The target is a histidine kinase from Pseudomonas, possibly a single domain of it.

Target sequence: MKTQKIPAIIDNQKTEVTVKYDTSKLIMVFSEADNFKTIYEGIDMYVCLAKIRADFPHITFLCKGAKINVKPSRMASQMSAGLVAYEMTLGRQASNEDLVHLFDYEEENLTSNPQEQIDFFKKWLESLRAQDYEKFN

Starting minibinder: RLERLLKILEKIYKKQEKKFLKKGNYKAYRRLKKEYKKLKKKIENSDDDDIDELQDELIEFRFDFLASEEEILEAAQ

The two are predicted to dock like this:
Amino acid sequence: MKTQKIPAIIDNQKTEVTVKYDTSKLIMVFSEADNFKTIYEGIDMYVCLAKIRADFPHITFLCKGAKINVKPSRMASQMSAGLVAYEMTLGRQASNEDLVHLFDYEEENLTSNPQEQIDFFKKWLESLRAQDYEKFN
Amino acid sequence: RLERLLKILEKIYKKQEKKFLKKGNYKAYRRLKKEYKKLKKKIENSDDDDIDELQDELIEFRFDFLASEEEILEAAQ
């Protein structure tokens, strides 16, 4: 199991939380102080982190994995267990320069609601279809 | 319109095939080829009612193969 410290905000105070994860077992362990440890399972570490964030909406996790416009491709999910993902821009195809690490520091455009990340991905797909619309008329 | 999606898919596939073979990324090439064949067959067996879904899958196909396994693993370090 690997240990990762993540900068966080709790009660408007900058602090640090710790997760433990296993990319072979596809689990992440997190507990807030004085809480029981909870094992989170998912198809990758991005999903495990999303489940933690949904259970702890009072914690702001200051990392790229919590950014509304960050999501692994299926290949990144399978090959890195979601430790790398792409930062997406509406109307713009992704490129290798958009690769980020799940735990890279980030303080902008964060969400505690993983559904907002799913919704952004759908919006991103729609923005790319609109770009190609005239080619298919 | 499905014919146009097939042309775009072929263009994406040929570009990534050339990239992966030139760099010796044979595992990525095999994955690319497998997913290309699956999507090609799906488009060939579809009709115009599926066009938005197929466009999304085409965008996701390109998205999935932007980086090789080597590039992904290097970034994960």

The structures here are computed rather than measured, so every effect on binding drawn from them is a prediction.

## D64E

For binding to the target, D64E is predicted to be neutral. In the binder's third helix, D64 lies against target R74, forming a salt bridge with its side chain and a hydrogen bond with its backbone. The longer glutamate loses the salt bridge but keeps the rest and makes a backbone hydrogen bond to target M75. These changes may offset each other. The starting design remains the template, the best design so far, on which the next mutant is built.

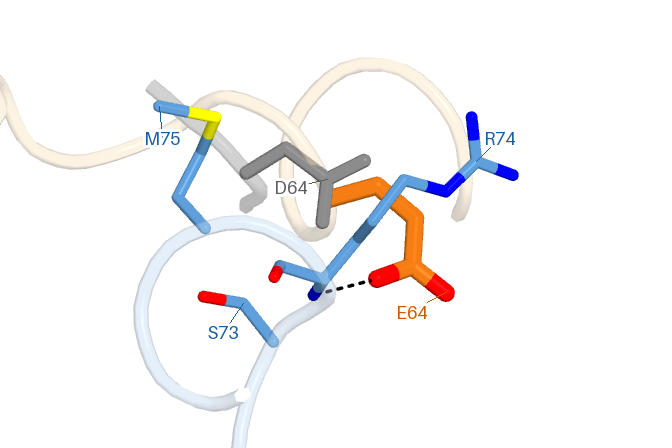
D64E, with the old side chain in gray, the new one in orange, and target S73, R74 and M75 in blue. Each close-up shows one of several predicted models, with close polar atoms joined by dashes; the description keeps to bonds found in a majority of the models.

## K27G

K27G probably makes no difference to predicted binding. Neither lysine nor glycine has a lasting contact with the target from this spot in helix 2, so there seems to be little at stake for the interface. The template keeps K27.

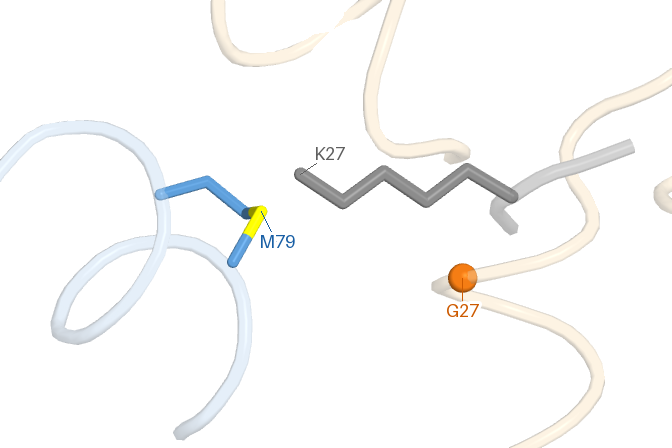
K27G, shown with target M79.

## L66A

Swap in L66A and the design ends up a stronger binder in the model. Position 66 sits in the loop between helices 3 and 4, where leucine rests against target Y86, A94 and S95. Alanine keeps those contacts and adds a backbone-to-backbone hydrogen bond with target N96.

Other contacts shift too: binder I59 gains a backbone hydrogen bond to target Q93, while binder R62 loses its hydrogen bonds to target Q93 and A94. A plausible reading is that a side chain smaller than leucine lets the loop settle more comfortably. L66A joins the template.

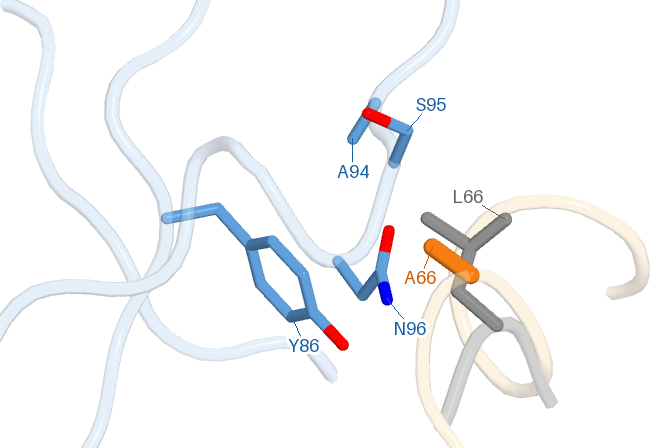
L66A beside target Y86, A94, S95 and N96.

## E60F

With E60F included, the binder is expected to track the template closely. The glutamate in helix 3 forms a salt bridge with target R74, whereas phenylalanine leans on target F121 and L125. Nonpolar contact appears to compensate for the lost charge pair without surpassing it, and E60 stays.

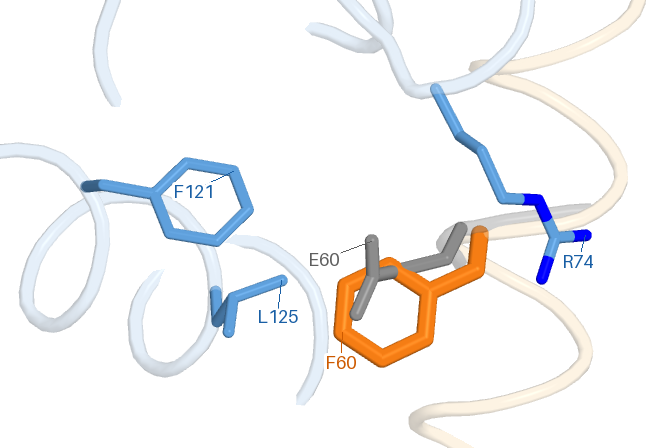
E60F with target R74, F121 and L125.

## R62P

For binding to the target, R62P is predicted to be highly detrimental. Binder R62, in helix 3, touches target Q93 and forms a salt bridge with target D132. Proline keeps only the Q93 contact, and binder D64 and I72 lose their packing against target M75 and V84, respectively.

The likeliest problem is the backbone. Proline lacks the amide hydrogen that helical hydrogen bonding needs, so it may distort a helix that carries much of the interface. The mutant is dropped.

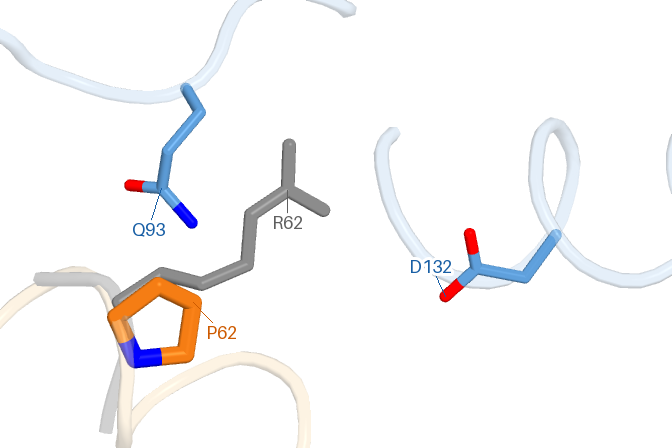
R62P with target Q93 and D132.

## I59T

I59T probably leaves predicted binding where it was. From helix 3, isoleucine reaches target W124, L125, L128 and R129, and its backbone hydrogen-bonds to target Q93. The smaller, more polar threonine retains only W124 and L125, and neighboring binder E60 loses its salt bridge to target R74. The contacts do not explain why these losses cost so little. The template keeps I59.

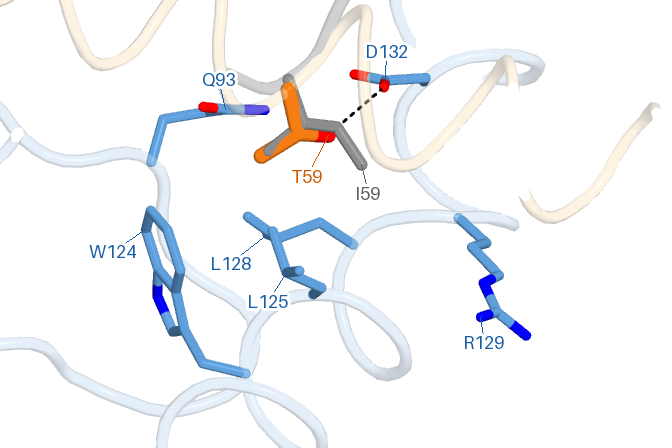
I59T among target Q93, W124, L125, L128 and R129.

## E71R

Swap in E71R and the mutant is predicted to bind much like the template. Glutamate at this helix 4 position hydrogen-bonds to target N96, while arginine lies against target L99 instead. Tolerance of a full charge reversal suggests that neither the negative charge nor that hydrogen bond is essential. The substitution is not carried forward.

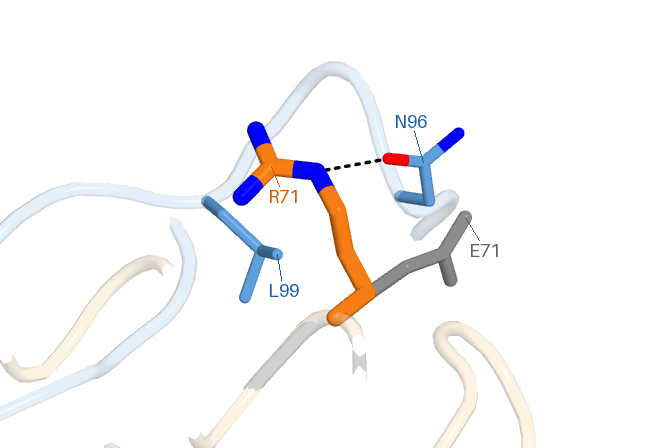
E71R with target N96 and L99.

## E69A

With E69A in place, the binder is expected to keep pace with the template. E69, also in helix 4, rests on target M79, and alanine only grazes target M75 and M79. The glutamate's contact with methionine seems to contribute little, but trimming it brings no gain, so E69 remains.

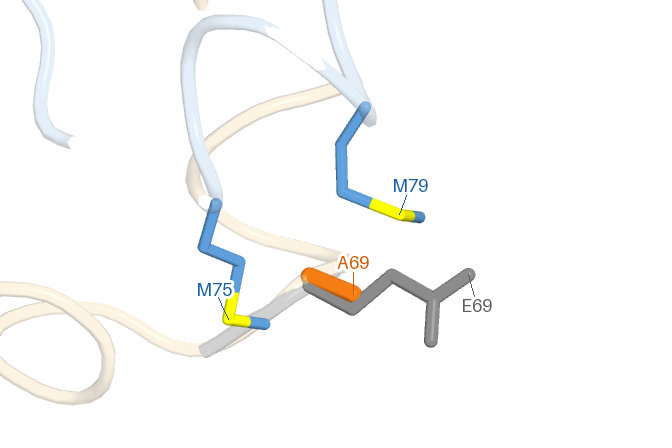
E69A near target M75 and M79.

## A67W

For binding to the target, A67W is computed to be severely detrimental. Binder A67 sits in the loop, tucked against target Y86, N96 and L99, with a backbone hydrogen bond to Y86. Tryptophan touches the same residues but loses that bond. Nearby, binder A66 loses contact with target A94, and binder D64 with target M75. The large ring probably props the loop away from a surface that alanine fits closely. The template is unchanged.

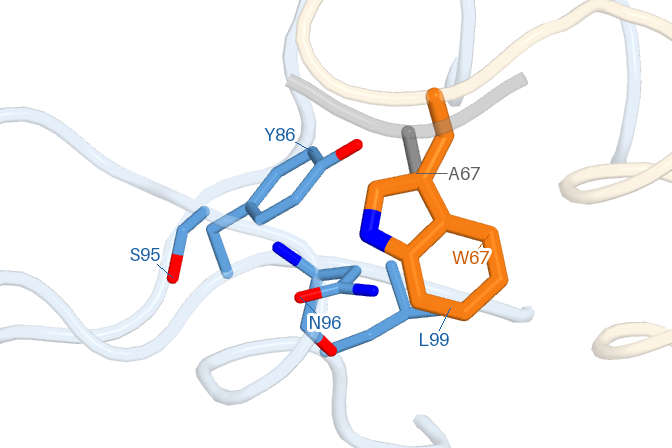
A67W beside target Y86, S95, N96 and L99.

## A66T

A66T probably has no real effect on modeled binding. Threonine covers target Y86, A94 and S95 as alanine does, but the backbone hydrogen bond to target N96 disappears, as do the contacts of binder A67 with target N96 and L99.

That hydrogen bond is therefore unlikely to explain the earlier gain from L66A on its own. Size fits better, since alanine and threonine are both smaller than leucine. A66 stays.

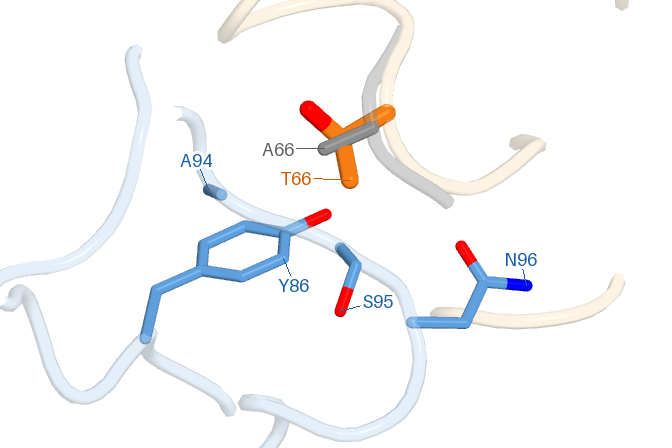
A66T with target Y86, A94, S95 and N96.

## A67D

Swap in A67D and the design ends up a far weaker binder in the prediction. Aspartate still touches target Y86 and N96, and a side-chain hydrogen bond to Y86 replaces alanine's backbone one, but contact with target L99 is gone. Binder R31 also comes close to the like-charged target R74.

Burying a carboxylate means stripping away its water, a cost the new bond may not repay. Together with A67W, this suggests a tight site that takes neither bulk nor negative charge well. The template keeps A67.

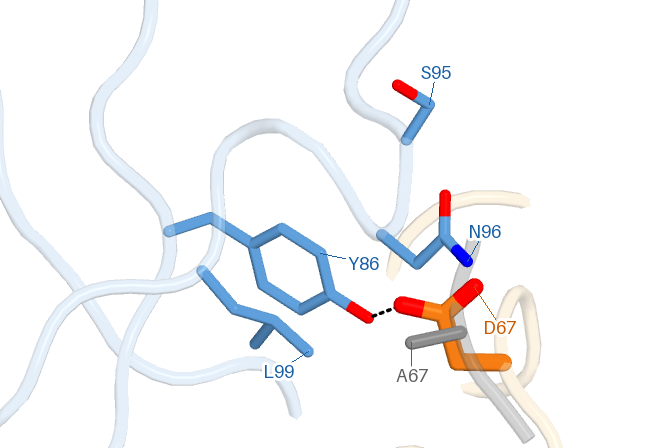
A67D with target Y86, S95, N96 and L99.

## F63M

As long as F63M is included, the binder is predicted to outbind the template. Near the end of helix 3, phenylalanine sits among target P72, S73, Y86, A94, F121 and W124. Methionine gives up P72 and F121 and keeps the others, so the contacts alone do not explain the improvement. Perhaps a slim, flexible nonpolar chain fits this aromatic-lined pocket with less strain than a rigid ring. The template now carries L66A and F63M.

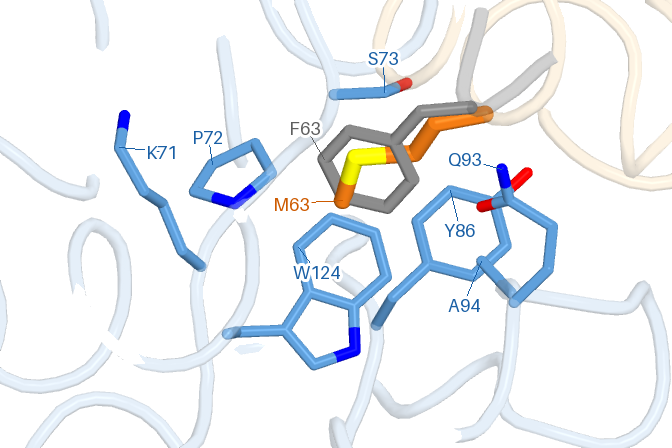
F63M among target P72, S73, Y86, A94 and W124.

## D52V

For binding to the target, D52V is predicted to be beneficial. Early in helix 3, aspartate lies against target R129 without forming a salt bridge, and valine touches the same residue. Arginine has a nonpolar stem as well as a charged tip, and valine may suit that stem better, although the unchanged contacts cannot confirm this. D52V is added to the template.

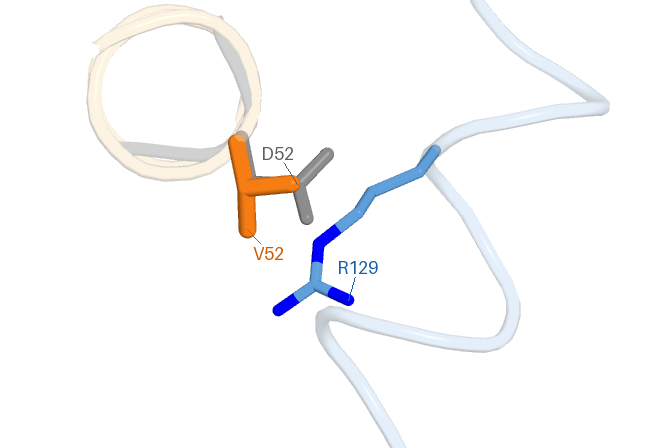
D52V next to target R129.

## V52I

V52I probably makes no difference to computed binding. Isoleucine rests on target R129 just as valine does, and its extra carbon finds no new partner. Either branched nonpolar side chain seems to serve, and the template retains V52.

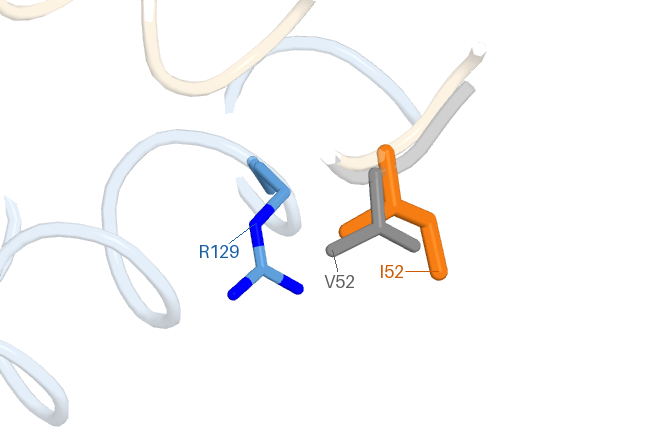
V52I next to target R129.

## R62E

Swap in R62E and the mutant ends up level with the template in predicted binding. In the current template, R62 simply touches target Q93. Glutamate keeps that contact and adds a hydrogen bond, while binder M63 and I72 lose touch with target A94 and V84, respectively. Tolerance of the opposite charge supports the idea that R62P suffers from backbone distortion more than from losing arginine. R62 stays.

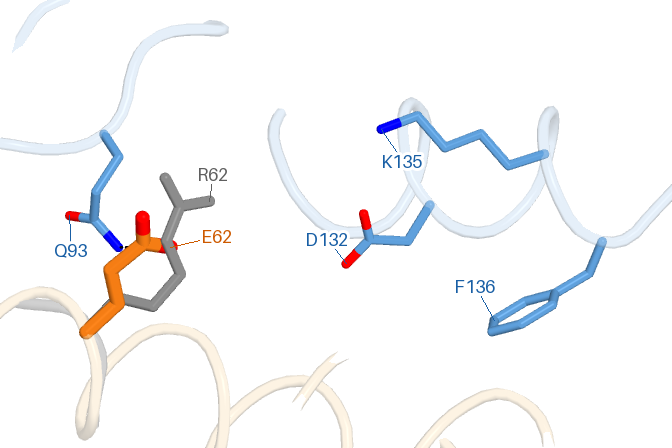
R62E with target Q93, D132, K135 and F136.

## R31W

With R31W included, the binder is expected to underperform the template. From helix 2, arginine lies across target M75 and M79, whereas tryptophan contacts target R74, M75 and Q78. The binder's contacts with R74 rearrange: E35 gains a salt bridge, E57 loses one, and E60 no longer packs there. The bulky ring may unsettle this charged cluster, and the substitution is left out.

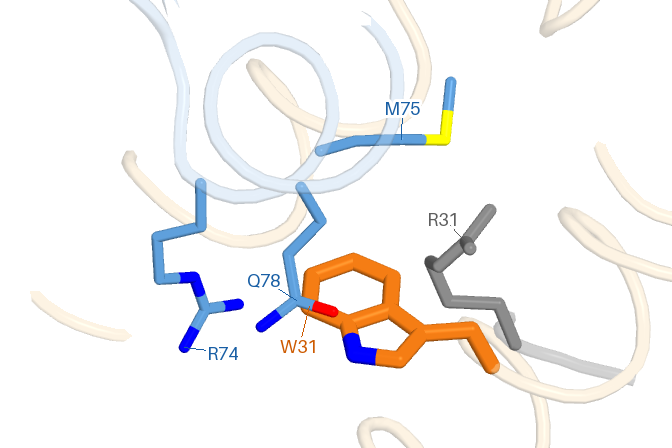
R31W with target R74, M75 and Q78, the old binder overlaid on the new pose.

## The resulting design

The best design combines D52V, F63M and L66A. It is predicted to bind far better than the starting minibinder, and its interface is modeled with confidence.

Final sequence: RLERLLKILEKIYKKQEKKFLKKGNYKAYRRLKKEYKKLKKKIENSDDDDIVELQDELIEFRMDFAASEEEILEAAQ

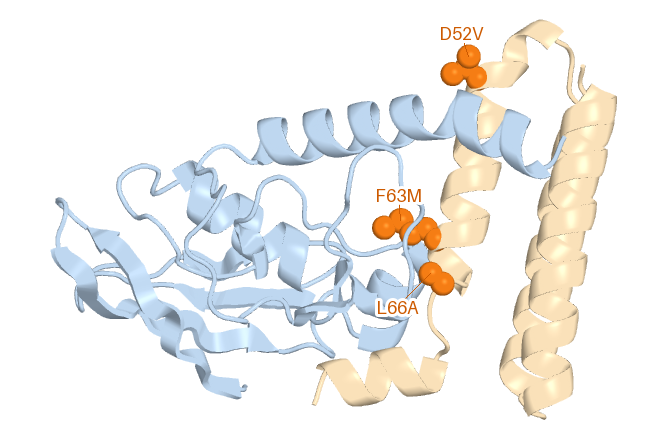
The final complex, with the target in pale blue, the binder in pale orange, and side chains that differ from the start as orange spheres.

## What this target wants

The predictions favor an interface carried by the binder's third helix and the loop after it. In the loop, small side chains suit the target surface around Y86: alanine or threonine at 66, and alanine at 67. In the helix, methionine is preferred to phenylalanine at 63, beside target Y86 and W124, and valine or isoleucine to aspartate at 52, against target R129.

Binder D56 pairs with target R129, and binder E57, E60 and D64 surround target R74, though the salt bridges from 60 and 64 can each be traded for other contacts. Binder positions 27, 59, 69 and 71 also tolerate the substitutions tried. What the predictions disfavor most is bulk or negative charge at 67 and proline within helix 3 at 62, followed by tryptophan at 31.